Engineer: Which surface of the target, a DUF3227 domain-containing protein from unclassified Candidatus Bathyarchaeota, does this antibody Fv cover?

Target: MFIQKSFEVGMVTQKMETFKKALIEAVDEGLLMLGENGRDVVYFRLKQSYALQKEDISGHPEIFVECLRSIFGSGAEVIERAVIKCLYSKLGIEFNAKKGFGFLEYLKEARKAFEEKAN

Starting Fv: VH: QVQLVQSGAEVKKPGASVKVSCRASGYTFTSYRTHWVRQAPGQGLEWMGWSSRSNGKTNYTQKFQGRVTLTTDTSINTAYMELSRLRPDDTAVYYCARENEDPLFGYVFGPWGQGTLVTVSS VL: QSVLTQPPSASGSPGQSVTISCTGTSNFGESILYVSWYQHHPGKAPKLMIYEGDKLASGVPDRFSGSKSGNTASLTVSGLQAEDEADYYCNSYAGGGKIVFGGGTKLTVL

Predicted structure:
């Protein structure tokens, strides 16, 4: 299977839009483990310290993870896992924990699995 | 056709400011961030910063903090980079580039503007 | 401050393979895993070769490939051809909402 140009529109672009929407929803739901006020503090920090709006998180997951880790240190892992599990569920793909995988590795795997999935 | 067209070359004295324009066509300007990258003679590519899809939020490398202003005018699909307190080592070709949203992470740029040469000399 | 270090030059004969490294300082975190690689001929816009660390850009020959190990990303050009002579830059998220390019590598085809 050839990967097409990253700039092309069409079916691949629509699948990527669906993926990014699911990721934003999973972030929002995962952050609710902190309560609404805790979630809003994370969004505020992203905007103030990283110039990243809530709706832009899906294109910059590395900034999101950096922000979480700056606030919660090692506790960020719990939130990251909640987000990833929620994302996998929304995409209809099976989550299996893997040794050495962090947030970005799970996200890359989820994208690959979702792109291979039949509509 | 998707393209970015930049304003023409500028010659400036040290201490002056320059404002480079970058007009977008062929795509929905407000759906994409615009980045600025420069290349001094004999040097590599240097990322300067980005402006948000609509006027408001920007980010830029610490090197340019306090000297660079990145703005947009969405009514004419144009991004601007203004660099103040120019020094001779700001002599460079300045590019605008659209950030592509297809990648999940990492940064992919295209199209690029044709470049604007800014020369700063006494 | 975050820096991507590339060798200033690399060379190979036609048909050989050449690998260009891109090593991040320790403060990059996980973002070094997924660099983009650009080919740049002076006077033209940079051309995307590899993105997300290992994905081939559209229209780029599959003799170009990307990989990573630890805090080092690599671009490999196999079956080297004369038109591959160019400058090559890696690019990565550098923390704090900022981006950085590597210093560039001049690839010479002997």

Analyst: A mostly helical face mixing charged and hydrophobic side chains. Every structure here, and every gain, loss or tie, is computed rather than measured. HC and LC mark the antibody's heavy and light chains, each numbered sequentially; unmarked residues are the target's.

Engineer: In CDR-H3, HC Gly106 hydrogen-bonds to Glu62 through its backbone, while framework LC Tyr51 has no steady contact. Does HC Gly106→Asn + LC Tyr51→Glu improve binding?

Analyst: No, predicted binding worsens. Neither new residue holds a contact, so the lost hydrogen bond may contribute.

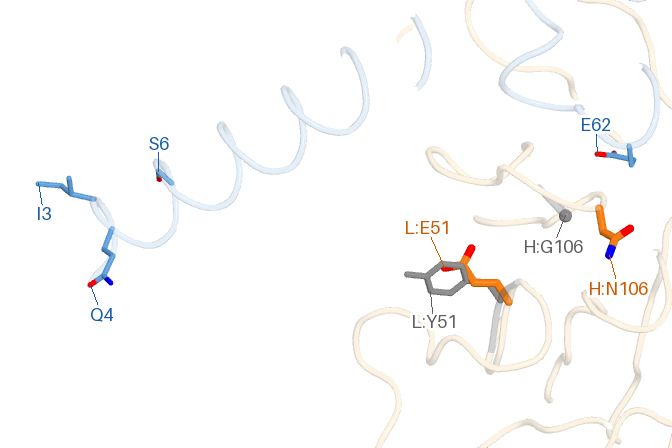
HC Gly106→Asn + LC Tyr51→Glu near Ser6 and Glu62, with old side chains gray, new ones orange and target residues blue. Dashes in these pictures mark polar contacts in a single prediction; only those that persist from model to model count as bonds in the text.

Engineer: HC Lys57 in CDR-H2 grazes Lys47 and Ala51; LC Ser31 in CDR-L1 has no steady partner. Can HC Lys57→Asn + LC Ser31→Leu out-bind the baseline?

Analyst: Yes, in the model, and it becomes the baseline. HC Asn57 packs against Ala51, and LC Leu31 brushes Leu104. Removing a positive charge near Lys47 could help, as could the added hydrophobic contact.

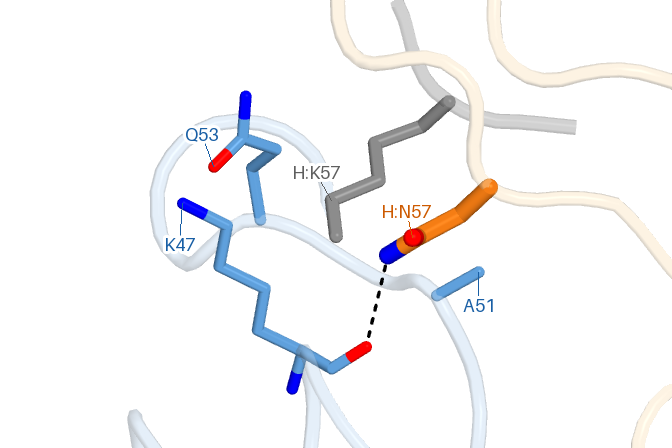
HC Lys57→Asn beside Lys47, Ala51 and Gln53.

Engineer: HC Asp102 hydrogen-bonds to Ser6 and Lys20 and touches Val12. LC Tyr93, in CDR-L3, lies against Glu62, Ile63 and Glu66, hydrogen-bonding to the last. Does HC Asp102→Tyr + LC Tyr93→Asn make the antibody stick better?

Analyst: No, predicted binding is much worse. The pose shifts, HC Tyr102 meets Ser6, Met16 and Lys20, and LC Asn93 reaches only Glu62. Either the added bulk or the lost Glu66 contact could be responsible.

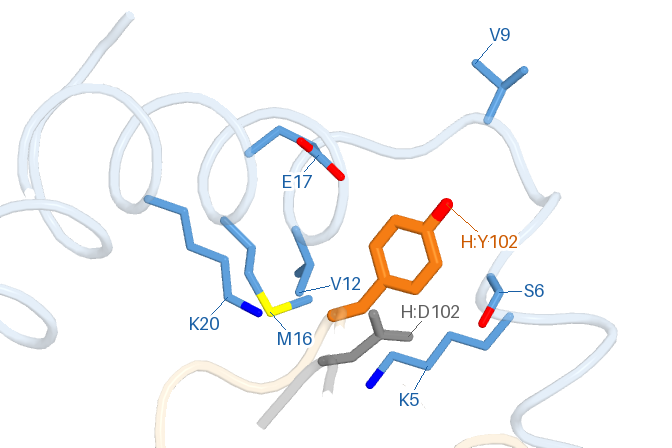
HC Asp102→Tyr among Ser6, Val12, Met16 and Lys20.

Engineer: LC Leu33 rests on Lys108. With LC Leu33→Gly + LC Tyr93→Ala, is binding tightened or loosened?

Analyst: Greatly loosened, by the look of the model. The glycine loses contact and the alanine only skims Glu62. Both probably leave gaps.

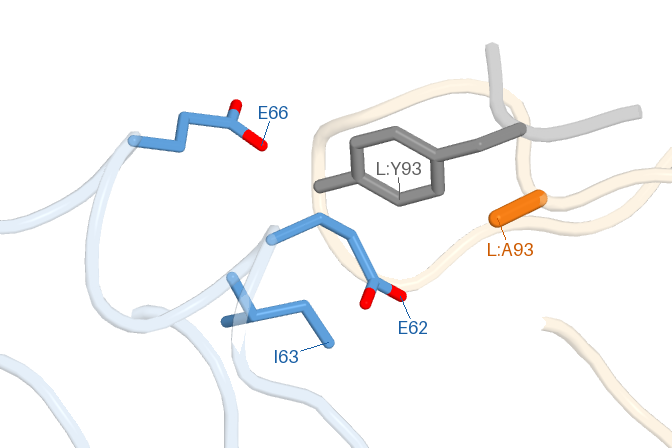
LC Tyr93→Ala facing Glu62, Ile63 and Glu66.

Engineer: HC Leu104 nestles against Phe19, Leu107 and Arg111; HC Tyr32 has no steady contact. What does HC Tyr32→Asn + HC Leu104→Phe do to affinity?

Analyst: It sharply reduces predicted affinity. HC Asn32 stays unengaged. The phenylalanine gains Met16, Lys20 and Ser58 but loses Leu107, and the pose shifts, breaking HC Arg53's salt bridge to Asp56. The ring may be too large for this pocket.

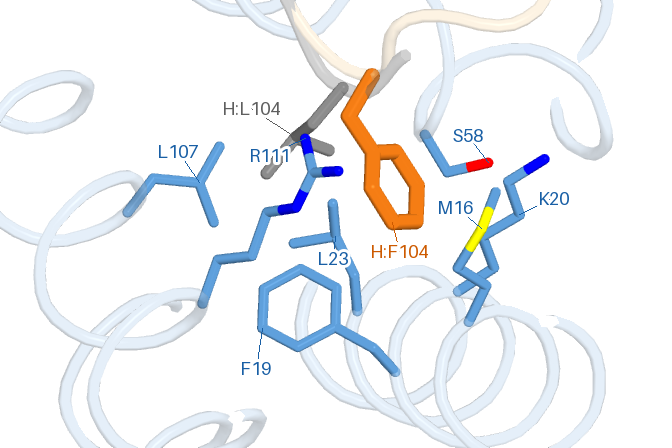
HC Leu104→Phe among Met16, Phe19, Leu107 and Arg111.

Engineer: Like HC Arg53 with Asp56, LC Glu30 forms a salt bridge with Arg69; it also hydrogen-bonds to the backbone of Leu104 and Glu105. Does HC Arg53→Ser + LC Glu30→Lys improve binding?

Analyst: No, computed binding is far worse. The serine loses contact, and the lysine turns to Glu105 and the Gly100 backbone. That new pairing apparently cannot replace two lost salt bridges.

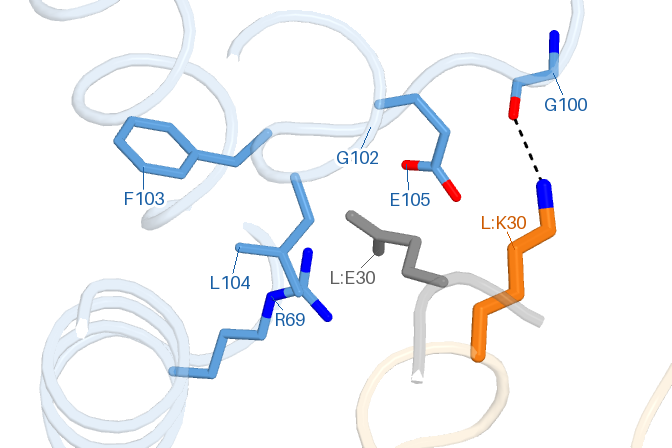
LC Glu30→Lys near Arg69, Gly100 and Glu105.

Engineer: LC Tyr34 touches and hydrogen-bonds to Glu62. Can HC Arg53→Ile + LC Tyr34→Arg out-bind the baseline?

Analyst: No, the prediction falls far short, with no reliable placement of the antibody. Isoleucine cannot pair with Asp56, but there are no contacts to confirm that explanation.

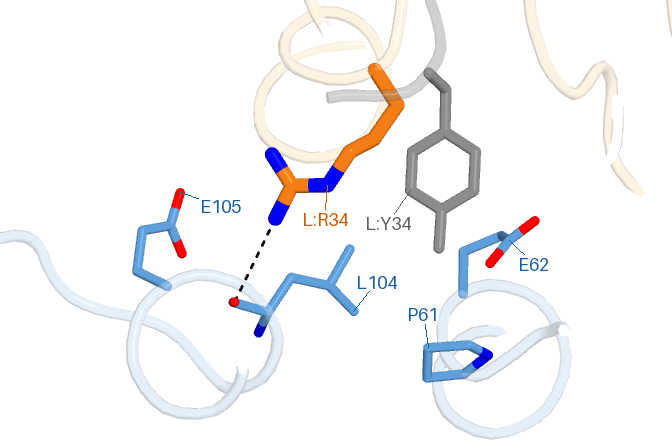
LC Tyr34→Arg with Pro61, Glu62 and Glu105.

Engineer: LC Ser58 in CDR-L2 lies against Glu8, sharing a backbone hydrogen bond. Does LC Ser58→Arg make it stick better?

Analyst: No, predicted binding stays roughly where it was. Arginine adds contact with Phe7 and keeps the backbone bond, which needs no particular side chain.

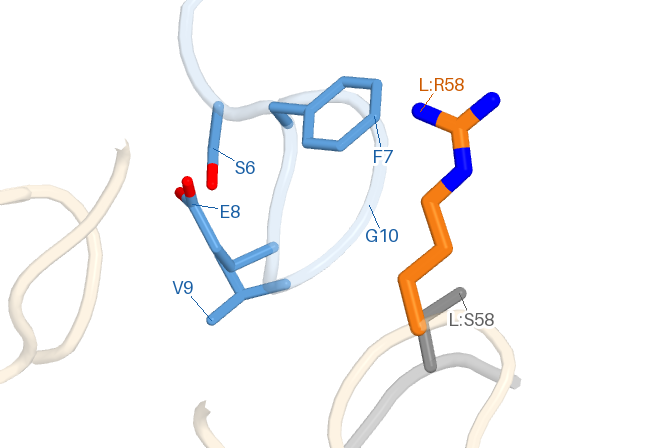
LC Ser58→Arg beside Phe7 and Glu8.

Engineer: With HC Arg53→Lys alone, at the Asp56 salt bridge, is binding tightened or loosened?

Analyst: Seemingly neither, in the model. Lysine preserves that bridge, suggesting that positive charge is what counts here. LC Glu30's bridge to Arg69 disappears without evident cost.

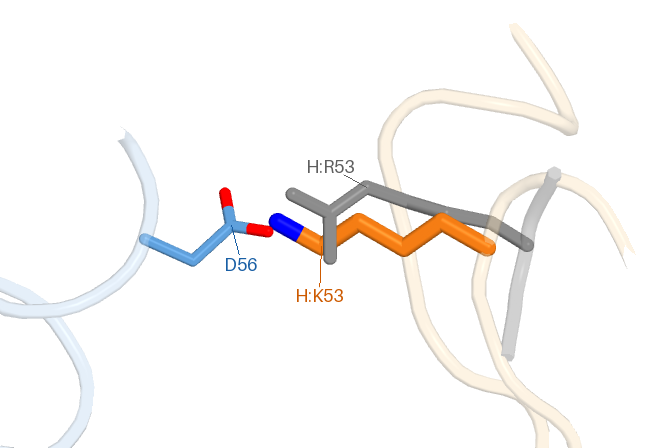
HC Arg53→Lys opposite Asp56.

Engineer: What does LC Tyr93→His, against Glu62, Ile63 and Glu66, do to affinity?

Analyst: It greatly reduces predicted affinity. Histidine touches only Glu62, and several CDR-H3 contacts vanish too. Losing hold of Ile63 and Glu66 may unsettle the wider interface.

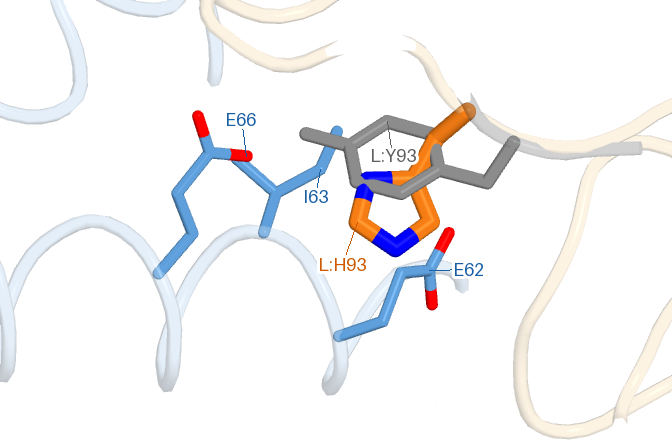
LC Tyr93→His facing Glu62, Ile63 and Glu66.

Engineer: Nearby, LC Gly95 just brushes Glu66. Does LC Gly95→Tyr improve binding?

Analyst: No, modelled binding worsens, although tyrosine packs against Glu66. The contacts don't explain it; perhaps the loop needs glycine's flexibility.

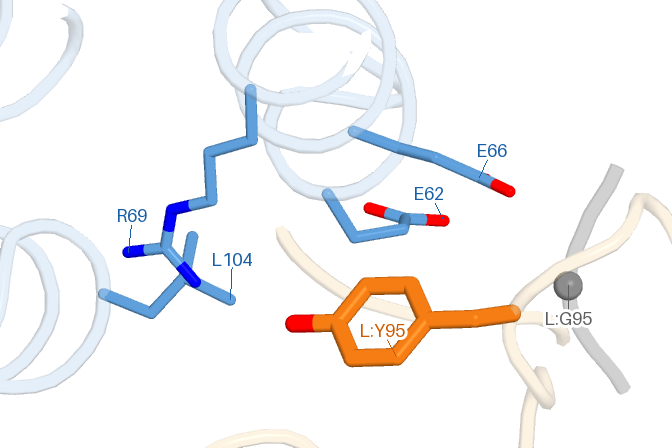
LC Gly95→Tyr near Glu66 and Arg69.

Engineer: HC Arg33 in CDR-H1 hydrogen-bonds to the Ala51 backbone, and LC Tyr34 to Glu62. Can HC Arg33→Met + LC Tyr34→Ala out-bind the baseline?

Analyst: No, the prediction is a tie. Methionine grazes Asp56 and alanine loses contact. New bonds elsewhere, including LC Asp54's salt bridge to Lys108, may compensate.

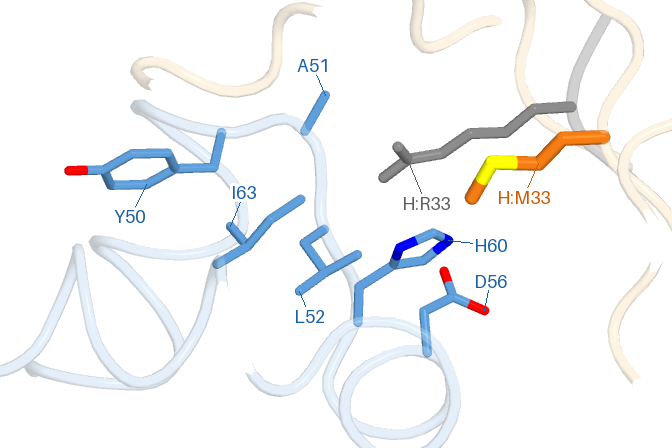
HC Arg33→Met near Ala51, Leu52 and Asp56.

Engineer: LC Ile32 has no steady contact. Does HC Arg33→Phe + LC Ile32→Ser, replacing the same arginine, make it stick better?

Analyst: Yes, predicted binding improves, making this the baseline. The ring settles on Leu52 and Asp56, and HC Trp50 also reaches Leu52. Covering that leucine plausibly helps, though the serine, which makes no contact, could act indirectly.

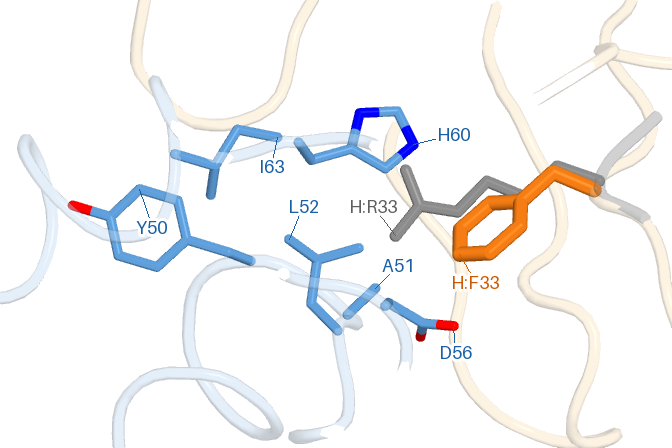
HC Arg33→Phe near Leu52, Asp56 and His60.

Engineer: HC Val108 touches Val9, and LC Glu30 pairs with Arg69. With HC Val108→Lys + LC Glu30→Met, is binding tightened or loosened?

Analyst: Loosened, the model suggests. Lysine finds no partner, while methionine trades the salt bridge for contact with Leu104. CDR-H3 also loses contacts with Val12 and Lys20. Charge may suit the Val9 patch poorly, but either mutation could be responsible.

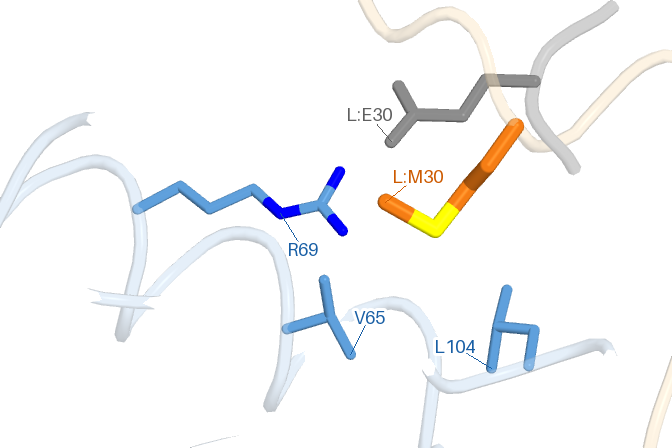
LC Glu30→Met near Val65, Arg69 and Leu104.

Engineer: HC Pro103 also rests on Val9. What does HC Pro103→Ala do to affinity?

Analyst: It raises predicted affinity, and the baseline adopts it. Alanine only skims Arg111, but the pose shifts: HC Arg53 gains a hydrogen bond to the Glu55 backbone, and HC Glu99 packs against His60. Removing proline's constraint probably lets CDR-H3 settle differently.

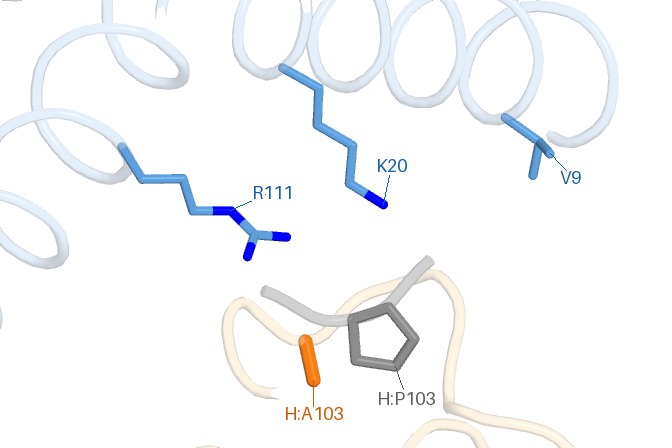
HC Pro103→Ala with Val9, Lys20 and Arg111.

Engineer: LC Glu52 pairs with Arg111 and bonds to Lys108 through its backbone; LC Tyr93 still holds Glu66. Does LC Glu52→Arg + LC Tyr93→Phe improve binding?

Analyst: No, predicted binding is far worse, and no dependable pose emerges. Arginine would face positive charges, and phenylalanine lacks the hydroxyl for Glu66; either might explain it.

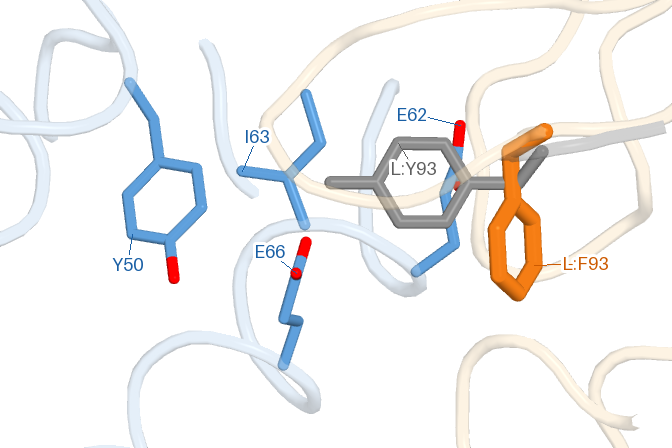
LC Tyr93→Phe, laid onto the earlier design's pose, with Glu62, Ile63 and Glu66.

Engineer: Can LC Tyr93→Asn alone, at that Glu62, Ile63 and Glu66 patch, out-bind the baseline?

Analyst: No, it ties in the model. Asparagine touches Glu62 and this time hydrogen-bonds to Glu66, which suggests that bond matters more than the ring. Its earlier loss came with another mutation and a different baseline.

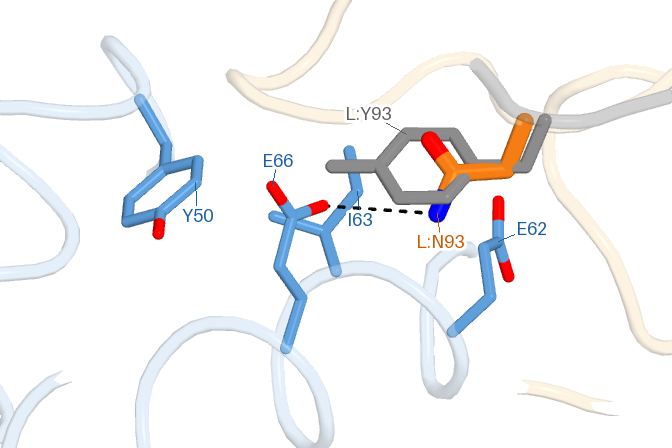
LC Tyr93→Asn facing Glu62, Ile63 and Glu66.

Engineer: Which design is best overall?

Analyst: The one carrying HC Arg33→Phe + HC Lys57→Asn + HC Pro103→Ala + LC Ser31→Leu + LC Ile32→Ser. It is predicted to bind far better than the start, with a confidently modelled interface.

Final Fv: VH: QVQLVQSGAEVKKPGASVKVSCRASGYTFTSYFTHWVRQAPGQGLEWMGWSSRSNGNTNYTQKFQGRVTLTTDTSINTAYMELSRLRPDDTAVYYCARENEDALFGYVFGPWGQGTLVTVSS VL: QSVLTQPPSASGSPGQSVTISCTGTSNFGELSLYVSWYQHHPGKAPKLMIYEGDKLASGVPDRFSGSKSGNTASLTVSGLQAEDEADYYCNSYAGGGKIVFGGGTKLTVL

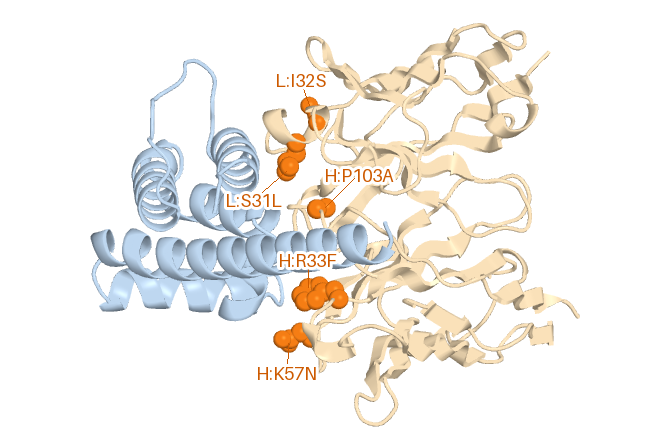
The whole final complex, with the target pale blue, the binder pale orange and side chains that differ from the start as orange spheres.

Engineer: What does this target want from a binder?

Analyst: The predictions favor a hydrophobic core bordered by matched charges. HC Leu104 sits against Phe19 and Leu107, HC Phe105 covers Pro61, and HC Phe33 covers Leu52. Around them, the models favor arginine or lysine at HC position 53 for Asp56, acidic LC Glu52 and LC Asp54 for Arg111 and Lys108, and probably LC Glu30 for Arg69. LC position 93 appears to need a side chain that hydrogen-bonds to Glu66, and alanine beats proline at HC position 103.

They argue against reversing the paired charges, placing histidine at LC position 93, or enlarging LC Gly95, HC Gly106 or HC Leu104. The warnings about charge and those two HC positions are less certain, because they rest on paired mutations.